Student: The target is an ArsR family transcriptional regulator from Halobacteria: MTAGSDLDEITDLLDDPYARDILAETSKEPLSAKMLTQRCEASLPTIYRRIDRLQDHDLLAAHQQIDPGGHHYKTYQARLKRVVISLDSGTYTVEINRTEQGAADRFSDLVEGLR

The starting minibinder is: SEAADAQYALMWYYYYAAKDYFGFLEAYAGSQGNPYFAPRIRRARRKLRRLRRRLFASDGPDPELLRELRDFARELERLARRYRRSQ

Backbone model:
Amino acid sequence: MTAGSDLDEITDLLDDPYARDILAETSKEPLSAKMLTQRCEASLPTIYRRIDRLQDHDLLAAHQQIDPGGHHYKTYQARLKRVVISLDSGTYTVEINRTEQGAADRFSDLVEGLR
Amino acid sequence: SEAADAQYALMWYYYYAAKDYFGFLEAYAGSQGNPYFAPRIRRARRKLRRLRRRLFASDGPDPELLRELRDFARELERLARRYRRSQ
């Protein structure tokens, strides 16, 4: 019943309108959490909680950025391309297709240290 | 306010930094079964989970939690650097 657990997780995640909105907006271009509050008409806590869930499912990538004042911040980009749910002989299977854009070395920024 | 929002964002910045350092340690140091890193990674996993719960319960700035997140992120950074030097 492992496939049923994957089905439950992905359907519960995509049932969340904020998670869907974040994925949709960040599929168009990388956005910061602050930009997402404006695009999704949501609070910072709401946005950050969903970013955390989406990253846990490997559906959102983060990229380190530096503003003109030298402050570090992150932008986020959707990794979700497609979800395929199949039913065959009483068994559900779930396939999640992701973009390669978010597969870059996410640990490269760690070498430079904390701000 | 902008200042409150900035402090709240900084809490999440350190939480994500800690999560990234933990992910690095788990993927590379933990996979080798190293007796120095394995117990430290287990303790870090528990602490990350505890701090995550407190952060998720927060709806705004919390100076005590910010300090704990910063300190933890720097602790994991030091552990990750130690692993890198041992390679």
């Amino acid at each position: 019943m492992t496939a049923g657990s994957d089905l439950d997780e992905i359907t519960d995640l995509l049932d969340d309108p904020y998670a869907r909105d974040i994925l949709a907006e960040t599929s168009k271009e990388p956005l910061s959490a602050k930009m997402l509050t404006q695009r999704c008409e949501a609070s910072l806590p709401t946005i950050y909680r969903r970013i955390d869930r989406l990253q846990d499912h490997d559906l959102l990538a983060a990229h380190q950025q530096i503003d003109p004042g030298g402050h570090h911040y992150k932008t986020y980009q959707a990794r979700l391309k497609r979800v395929v749910i199949s039913l065959d002989s009483g068994t559900y299977t779930v396939e999640i297709n992701r973009t390669e854009q978010g597969a870059a070395d996410r640990f490269s920024d760690l070498v430079e240290g904390l701000r | 306010s902008e200042a409150a929002d900035a402090q709240y964002a900084l809490m999440w910045y350190y939480y994500y930094a800690a999560k990234d350092y933990f992910g690095f340690l788990e993927a590379y140091a933990g996979s080798q079964g190293n007796p120095y890193f394995a117990p430290r990674i287990r303790r870090a996993r528990r602490k990350l989970r505890r701090l995550r719960r407190r952060l998720f319960a927060s709806d705004g700035p919390d100076p005590e939690l910010l300090r704990e997140l910063r300190d933890f992120a720097r602790e994991l950074e030091r552990l990750a650097r130690r692993y890198r030097r041992s390679q």

Tutor: Every structure and every effect on binding described here is a computed prediction, not a measurement.

Student: Is binder substitution Arg84Leu predicted to give a stronger binder, a weaker one, or no change?

Tutor: A stronger one is predicted, and it becomes the template for further substitutions. Arg84, in the binder's third helix, rests against target Val111, while the leucine finds no lasting partner. The contacts do not explain the gain.

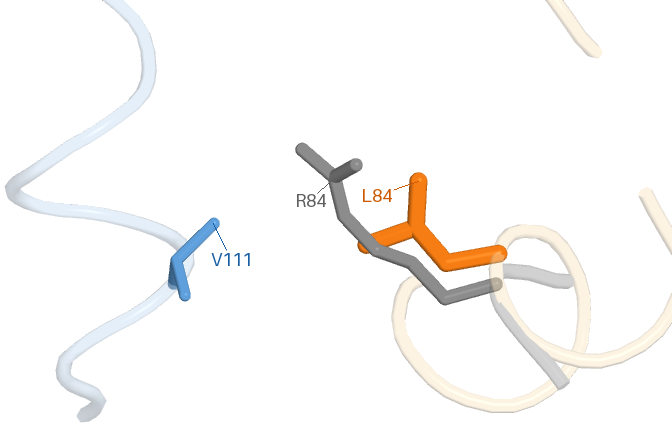
Arg84Leu near target Val111, with the old side chain gray, the new one orange and the target blue. Throughout, dashed lines are the polar contacts of just the one model drawn; some don't hold up in repeat predictions, and the text doesn't count them.

Student: Does the Tyr13Asp candidate retain less affinity than the template?

Tutor: No, it is predicted to hold more, and it becomes the template. In the binder's first helix, Tyr13 lies against target Lys74 and hydrogen-bonds to the backbone of target Arg115. Aspartate only grazes Lys74. A smaller polar side chain may suit this spot, though no salt bridge appears.

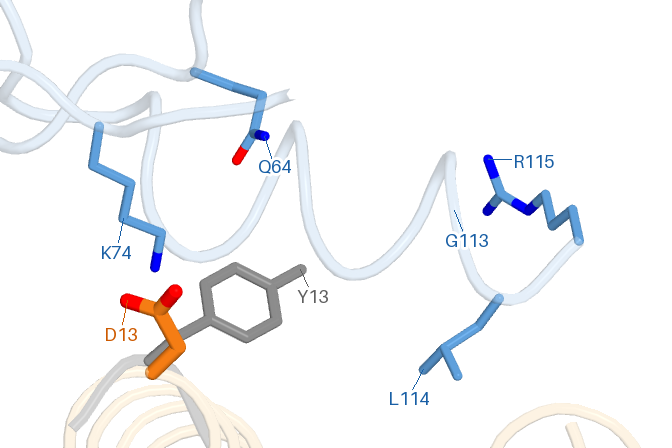
Tyr13Asp with target residues including Lys74 and Arg115.

Student: In short, what is the expected effect of Arg81Trp?

Tutor: It is expected to diminish binding greatly. Like the arginine, tryptophan touches target Leu114 and hydrogen-bonds to its backbone, and it also reaches target Arg115. Farther away, binder Tyr15 lets go of target Asp52 as neighboring contacts rearrange. The bulky ring may disturb how the binder sits, but the local contacts show no clear cause.

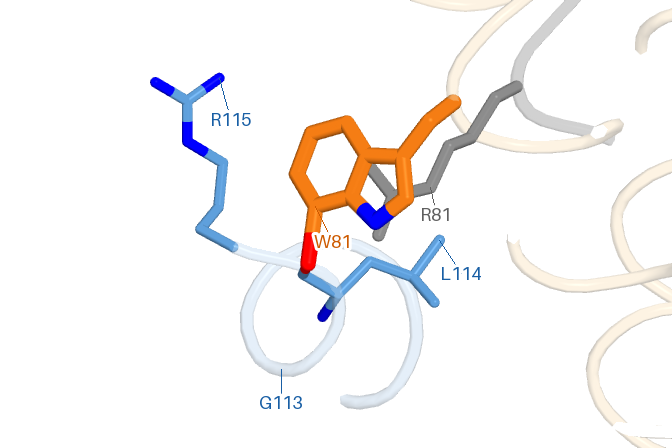
Arg81Trp beside target Gly113, Leu114 and Arg115.

Student: Does Ala27Met hurt binding?

Tutor: No, predicted binding is essentially unchanged, and the template keeps alanine. Methionine settles against target Phe107, which alanine only brushes, but the salt bridge from binder Asp20 to target Arg106 disappears. The gain and loss may cancel.

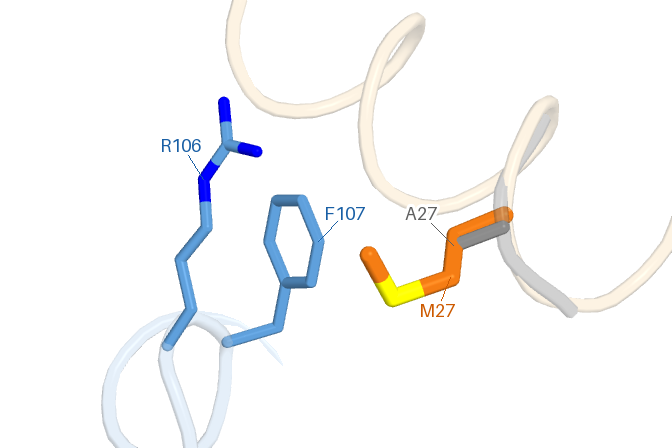
Ala27Met with target Arg106 and Phe107.

Student: Where does Trp12Tyr fall: stronger, weaker or unchanged?

Tutor: Much weaker, by prediction. Trp12, in the binder's first helix, lies against target Tyr48 and Arg49. With tyrosine, the binder cannot be placed reliably, so its new contacts are unknown. Tryptophan's broader ring probably covers this patch in a way tyrosine cannot.

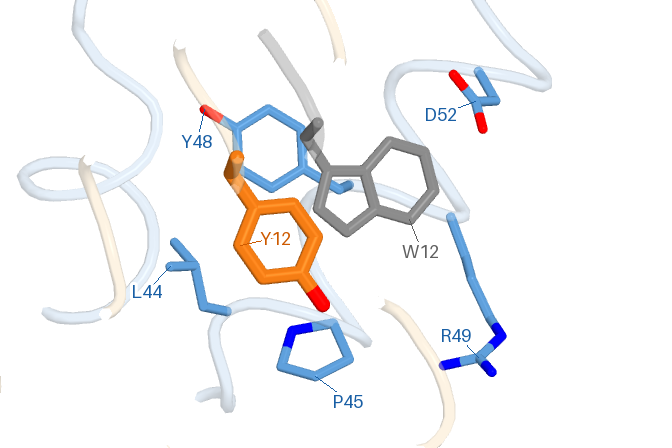
Trp12Tyr with target residues including Tyr48, Arg49 and Asp52.

Student: Is there less affinity with Phe24Trp than with the template?

Tutor: No, modelled affinity is about the same, so Phe24 stays. It touches target Phe107, Leu110 and Val111, of which tryptophan keeps only Phe107. The binder shifts, bringing its Tyr14 and Ala17 against target Leu114 while its Arg81 loses hold there. The new contacts may compensate for the old.

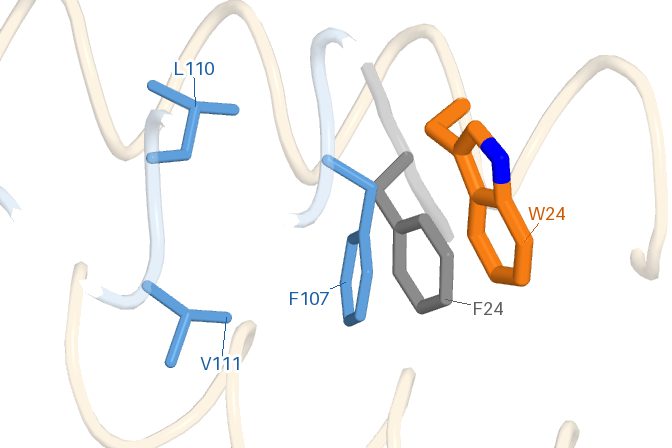
Phe24Trp with target Phe107, Leu110 and Val111.

Student: What should I expect from Tyr8Met?

Tutor: Expect diminished binding. The binder's Tyr8 spans target Leu44, Pro45 and Tyr48, whereas methionine reaches only Pro45. Binder Asp59 also loses its salt bridge to target Arg49. A flat aromatic ring seems to fit this helical surface better than a narrow, flexible chain.

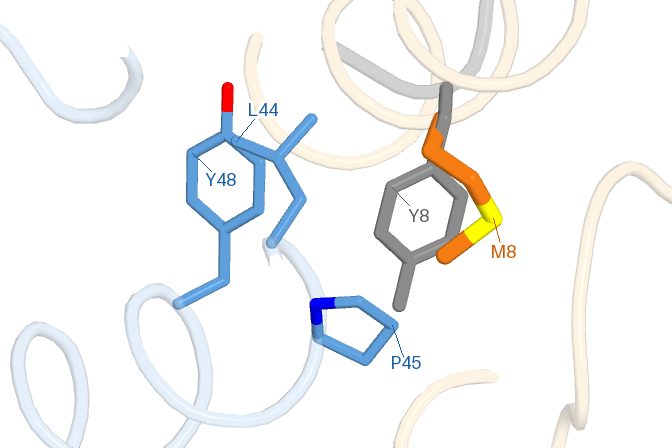
Tyr8Met beside target Leu44, Pro45 and Tyr48.

Student: Does binding suffer with Phe56Leu?

Tutor: Yes, it is predicted to suffer badly. Phe56, in the binder's second helix, leans on target Arg49 and Asp52 and makes a backbone hydrogen bond to Arg49. The leucine candidate has no dependable bound arrangement, which suggests that being hydrophobic is not enough here.

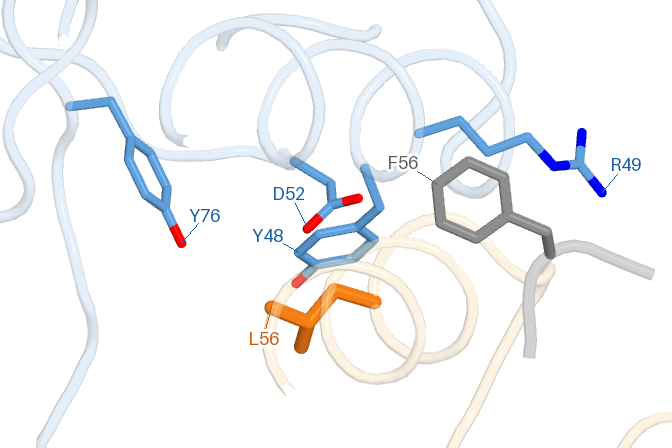
Phe56Leu overlaid on the template's pose, with target Tyr48, Arg49, Asp52 and Tyr76.

Student: Would you class Trp12Glu as stronger, weaker or no different?

Tutor: Far weaker in the prediction. The ring that covers target Tyr48 and Arg49 is gone, and the binder's placement becomes uncertain. Glutamate could in principle pair with arginine, but together with the tyrosine result, this points to a need for a large aromatic surface.

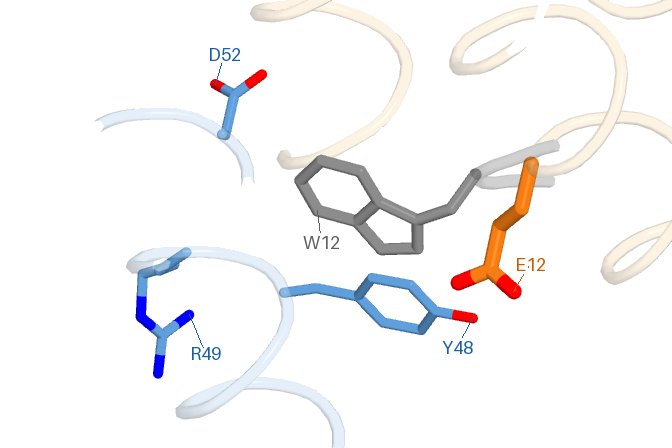
Trp12Glu with target Tyr48, Arg49 and Asp52.

Student: Does Phe56Ala retain less affinity than the template?

Tutor: Yes, it is computed to retain less. Alanine keeps the backbone hydrogen bond to target Arg49 but loses the ring's packing against Arg49 and Asp52, and binder Trp12 also parts from Arg49. That packing probably matters. Size alone is not the explanation, since the larger leucine fares worse than alanine.

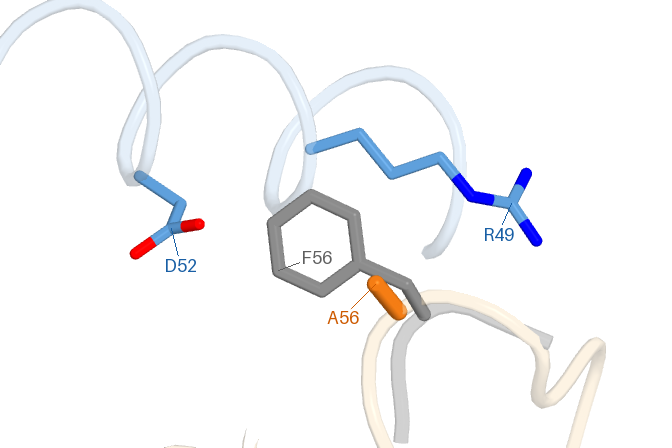
Phe56Ala beside target Arg49 and Asp52.

Student: Briefly, how is Lys19Glu expected to affect binding?

Tutor: It is expected to weaken it. The binder's Lys19 forms salt bridges with target Asp52 and Asp56, while glutamate makes no stable contact. Placing a negative charge by this acidic patch likely turns attraction into repulsion.

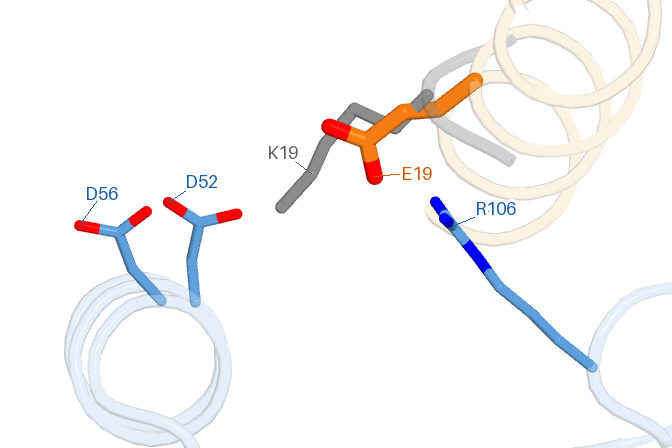
Lys19Glu with target Asp52, Asp56 and Arg106.

Student: Is Leu84Phe harmful to binding?

Tutor: No, predicted binding hardly moves, and leucine stays. In the current template, Leu84 touches target Leu114. Phenylalanine extends to target Val111 and Arg115 as well, but binder Tyr21 and Glu77 lose Leu114 as other residues take it up. The packing seems to be redistributed without net benefit.

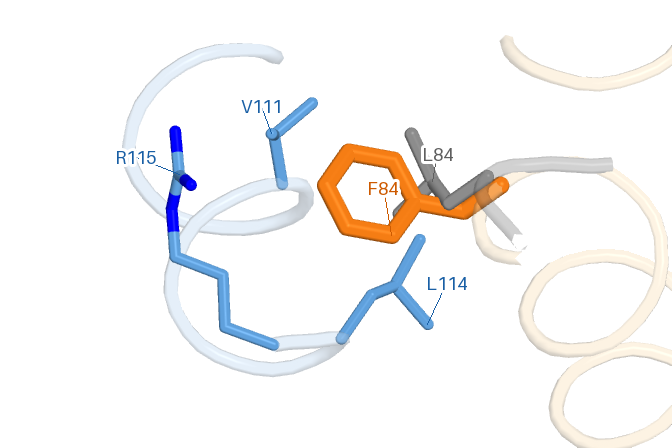
Leu84Phe with target Val111, Leu114 and Arg115.

Student: Which bin takes Leu84Arg: stronger, weaker or no change?

Tutor: No change is predicted, so the template stands. Arginine trades target Leu114 for packing against Val111 and a hydrogen bond to its backbone, but sits near the like charge of target Arg115. This undoes the first substitution at no clear cost, so leucine's advantage may depend on the surrounding sequence.

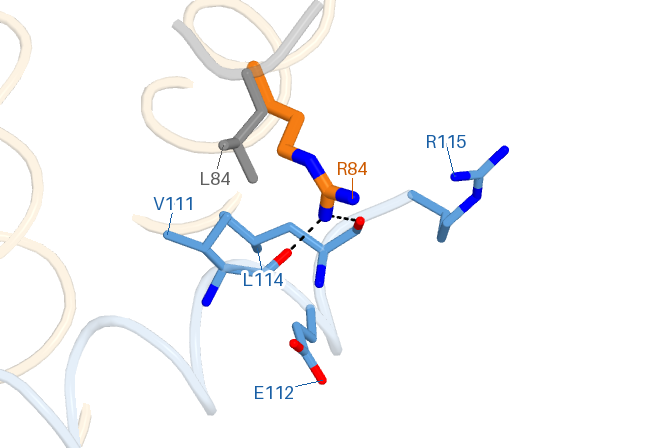
Leu84Arg with target Val111, Glu112, Leu114 and Arg115.

Student: Does Arg81Met leave less affinity than the template has?

Tutor: Yes, predicted affinity falls. Methionine loses the hydrogen bond to the backbone of target Leu114 and only skims that residue. Since tryptophan keeps such a bond yet does worse, arginine may succeed by combining a hydrogen-bond donor with a slender, flexible chain.

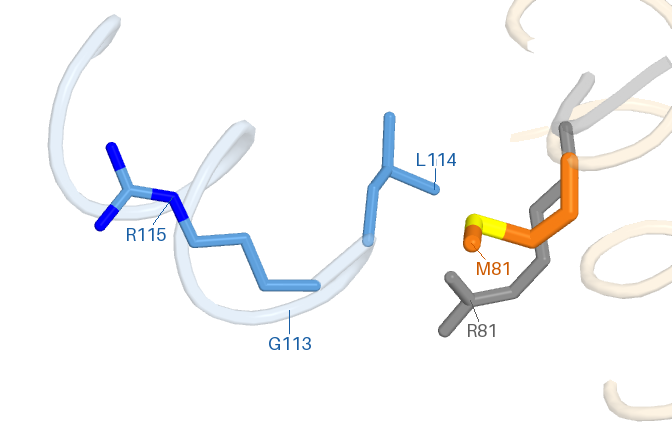
Arg81Met beside target Gly113, Leu114 and Arg115.

Student: What is the short answer for Tyr16Ala?

Tutor: It is expected to enhance binding, and this candidate becomes the template. Binder Tyr16 touches target Tyr48, Ile51 and Asp52 and hydrogen-bonds to the Tyr48 backbone, while alanine merely brushes target Lys74. Binder Trp12 now reaches Asp52, and binder Tyr15 leaves it. Perhaps removing the ring lets Trp12 settle better, but that same exchange occurs in candidates that fare worse, so the contacts do not fully explain the gain.

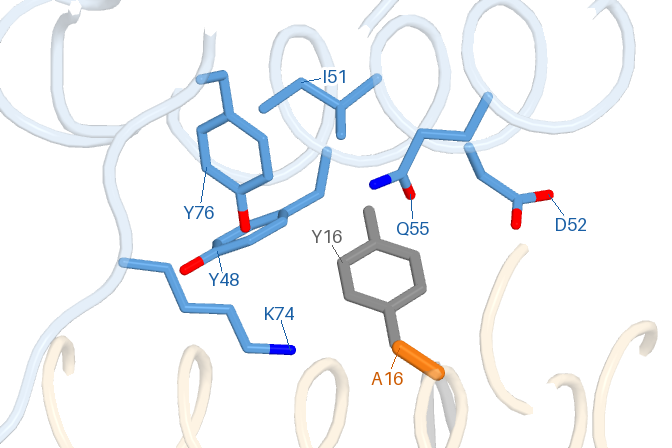
Tyr16Ala with target residues including Tyr48, Ile51, Asp52 and Lys74.

Student: Does Tyr28Phe hurt binding?

Tutor: No, modelled binding is essentially the same, and Tyr28 stays. Either ring rests against target Phe107, so the hydroxyl appears dispensable.

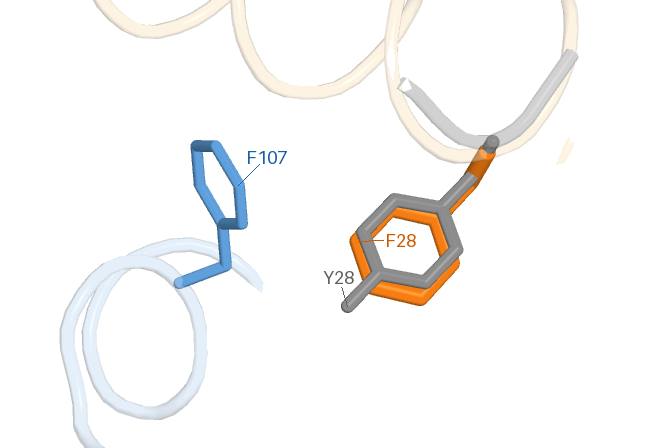
Tyr28Phe beside target Phe107.

Student: Is Asp13Asn stronger, weaker or unchanged?

Tutor: It is predicted to be about unchanged, so the template keeps aspartate. Both side chains touch target Lys74. Because neutral asparagine does as well, the earlier gain at this position probably owes more to replacing tyrosine than to adding a negative charge.

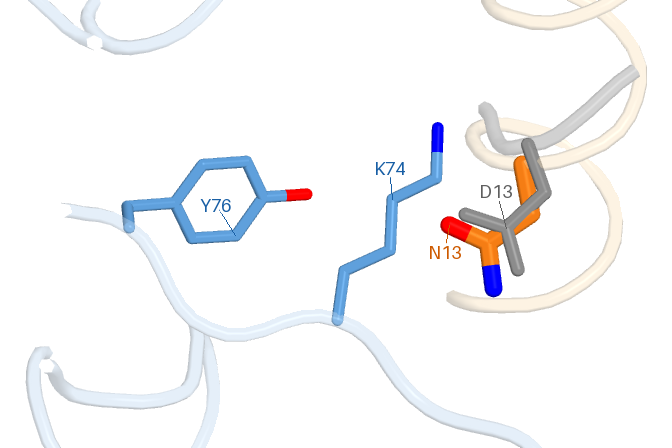
Asp13Asn with target Lys74 and Tyr76.

Student: Which candidate is best overall?

Tutor: The one carrying Arg84Leu, Tyr13Asp and Tyr16Ala, which is predicted to bind far better than the start, with a confidently modelled interface: SEAADAQYALMWDYYAAAKDYFGFLEAYAGSQGNPYFAPRIRRARRKLRRLRRRLFASDGPDPELLRELRDFARELERLARRYLRSQ

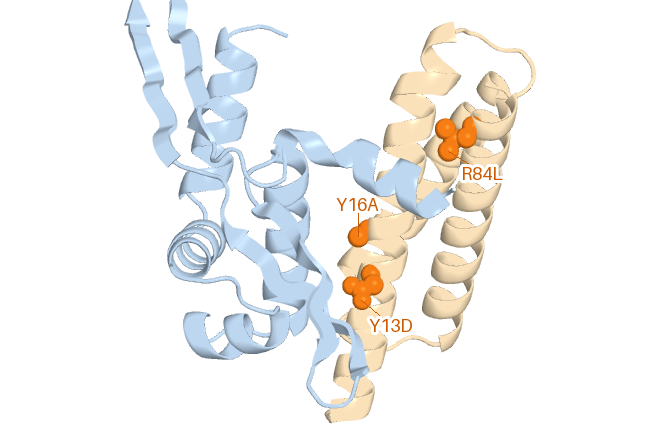
The final complex, with the target pale blue, the binder pale orange, and Tyr13Asp, Tyr16Ala and Arg84Leu as orange spheres.

Student: What does this target want from a binder?

Tutor: The predictions favor aromatic side chains along the target helix running from Leu44 through Tyr48, Arg49 and Asp52, supplied by binder Tyr8, Trp12 and Phe56. They also favor a positive charge at binder position 19, facing target Asp52 and Asp56, and arginine at 81, reaching the backbone of target Leu114.

The target's hydrophobic patch of Phe107, Leu110, Val111 and Leu114 appears more tolerant. Binder Tyr21, Phe24, Ala27, Tyr28 and Leu84 cover it, and extra bulk at 24, 27 or 84 brings no predicted gain. Elsewhere on the binder, a small polar residue is favored at 13 and alanine at 16.

The predictions argue against tyrosine at 13 or 16, replacing the rings at 8, 12 or 56, reversing the charge at 19, and putting methionine or tryptophan at 81. They also caution against judging a side chain by how much it touches, since a smaller one can give better predicted binding.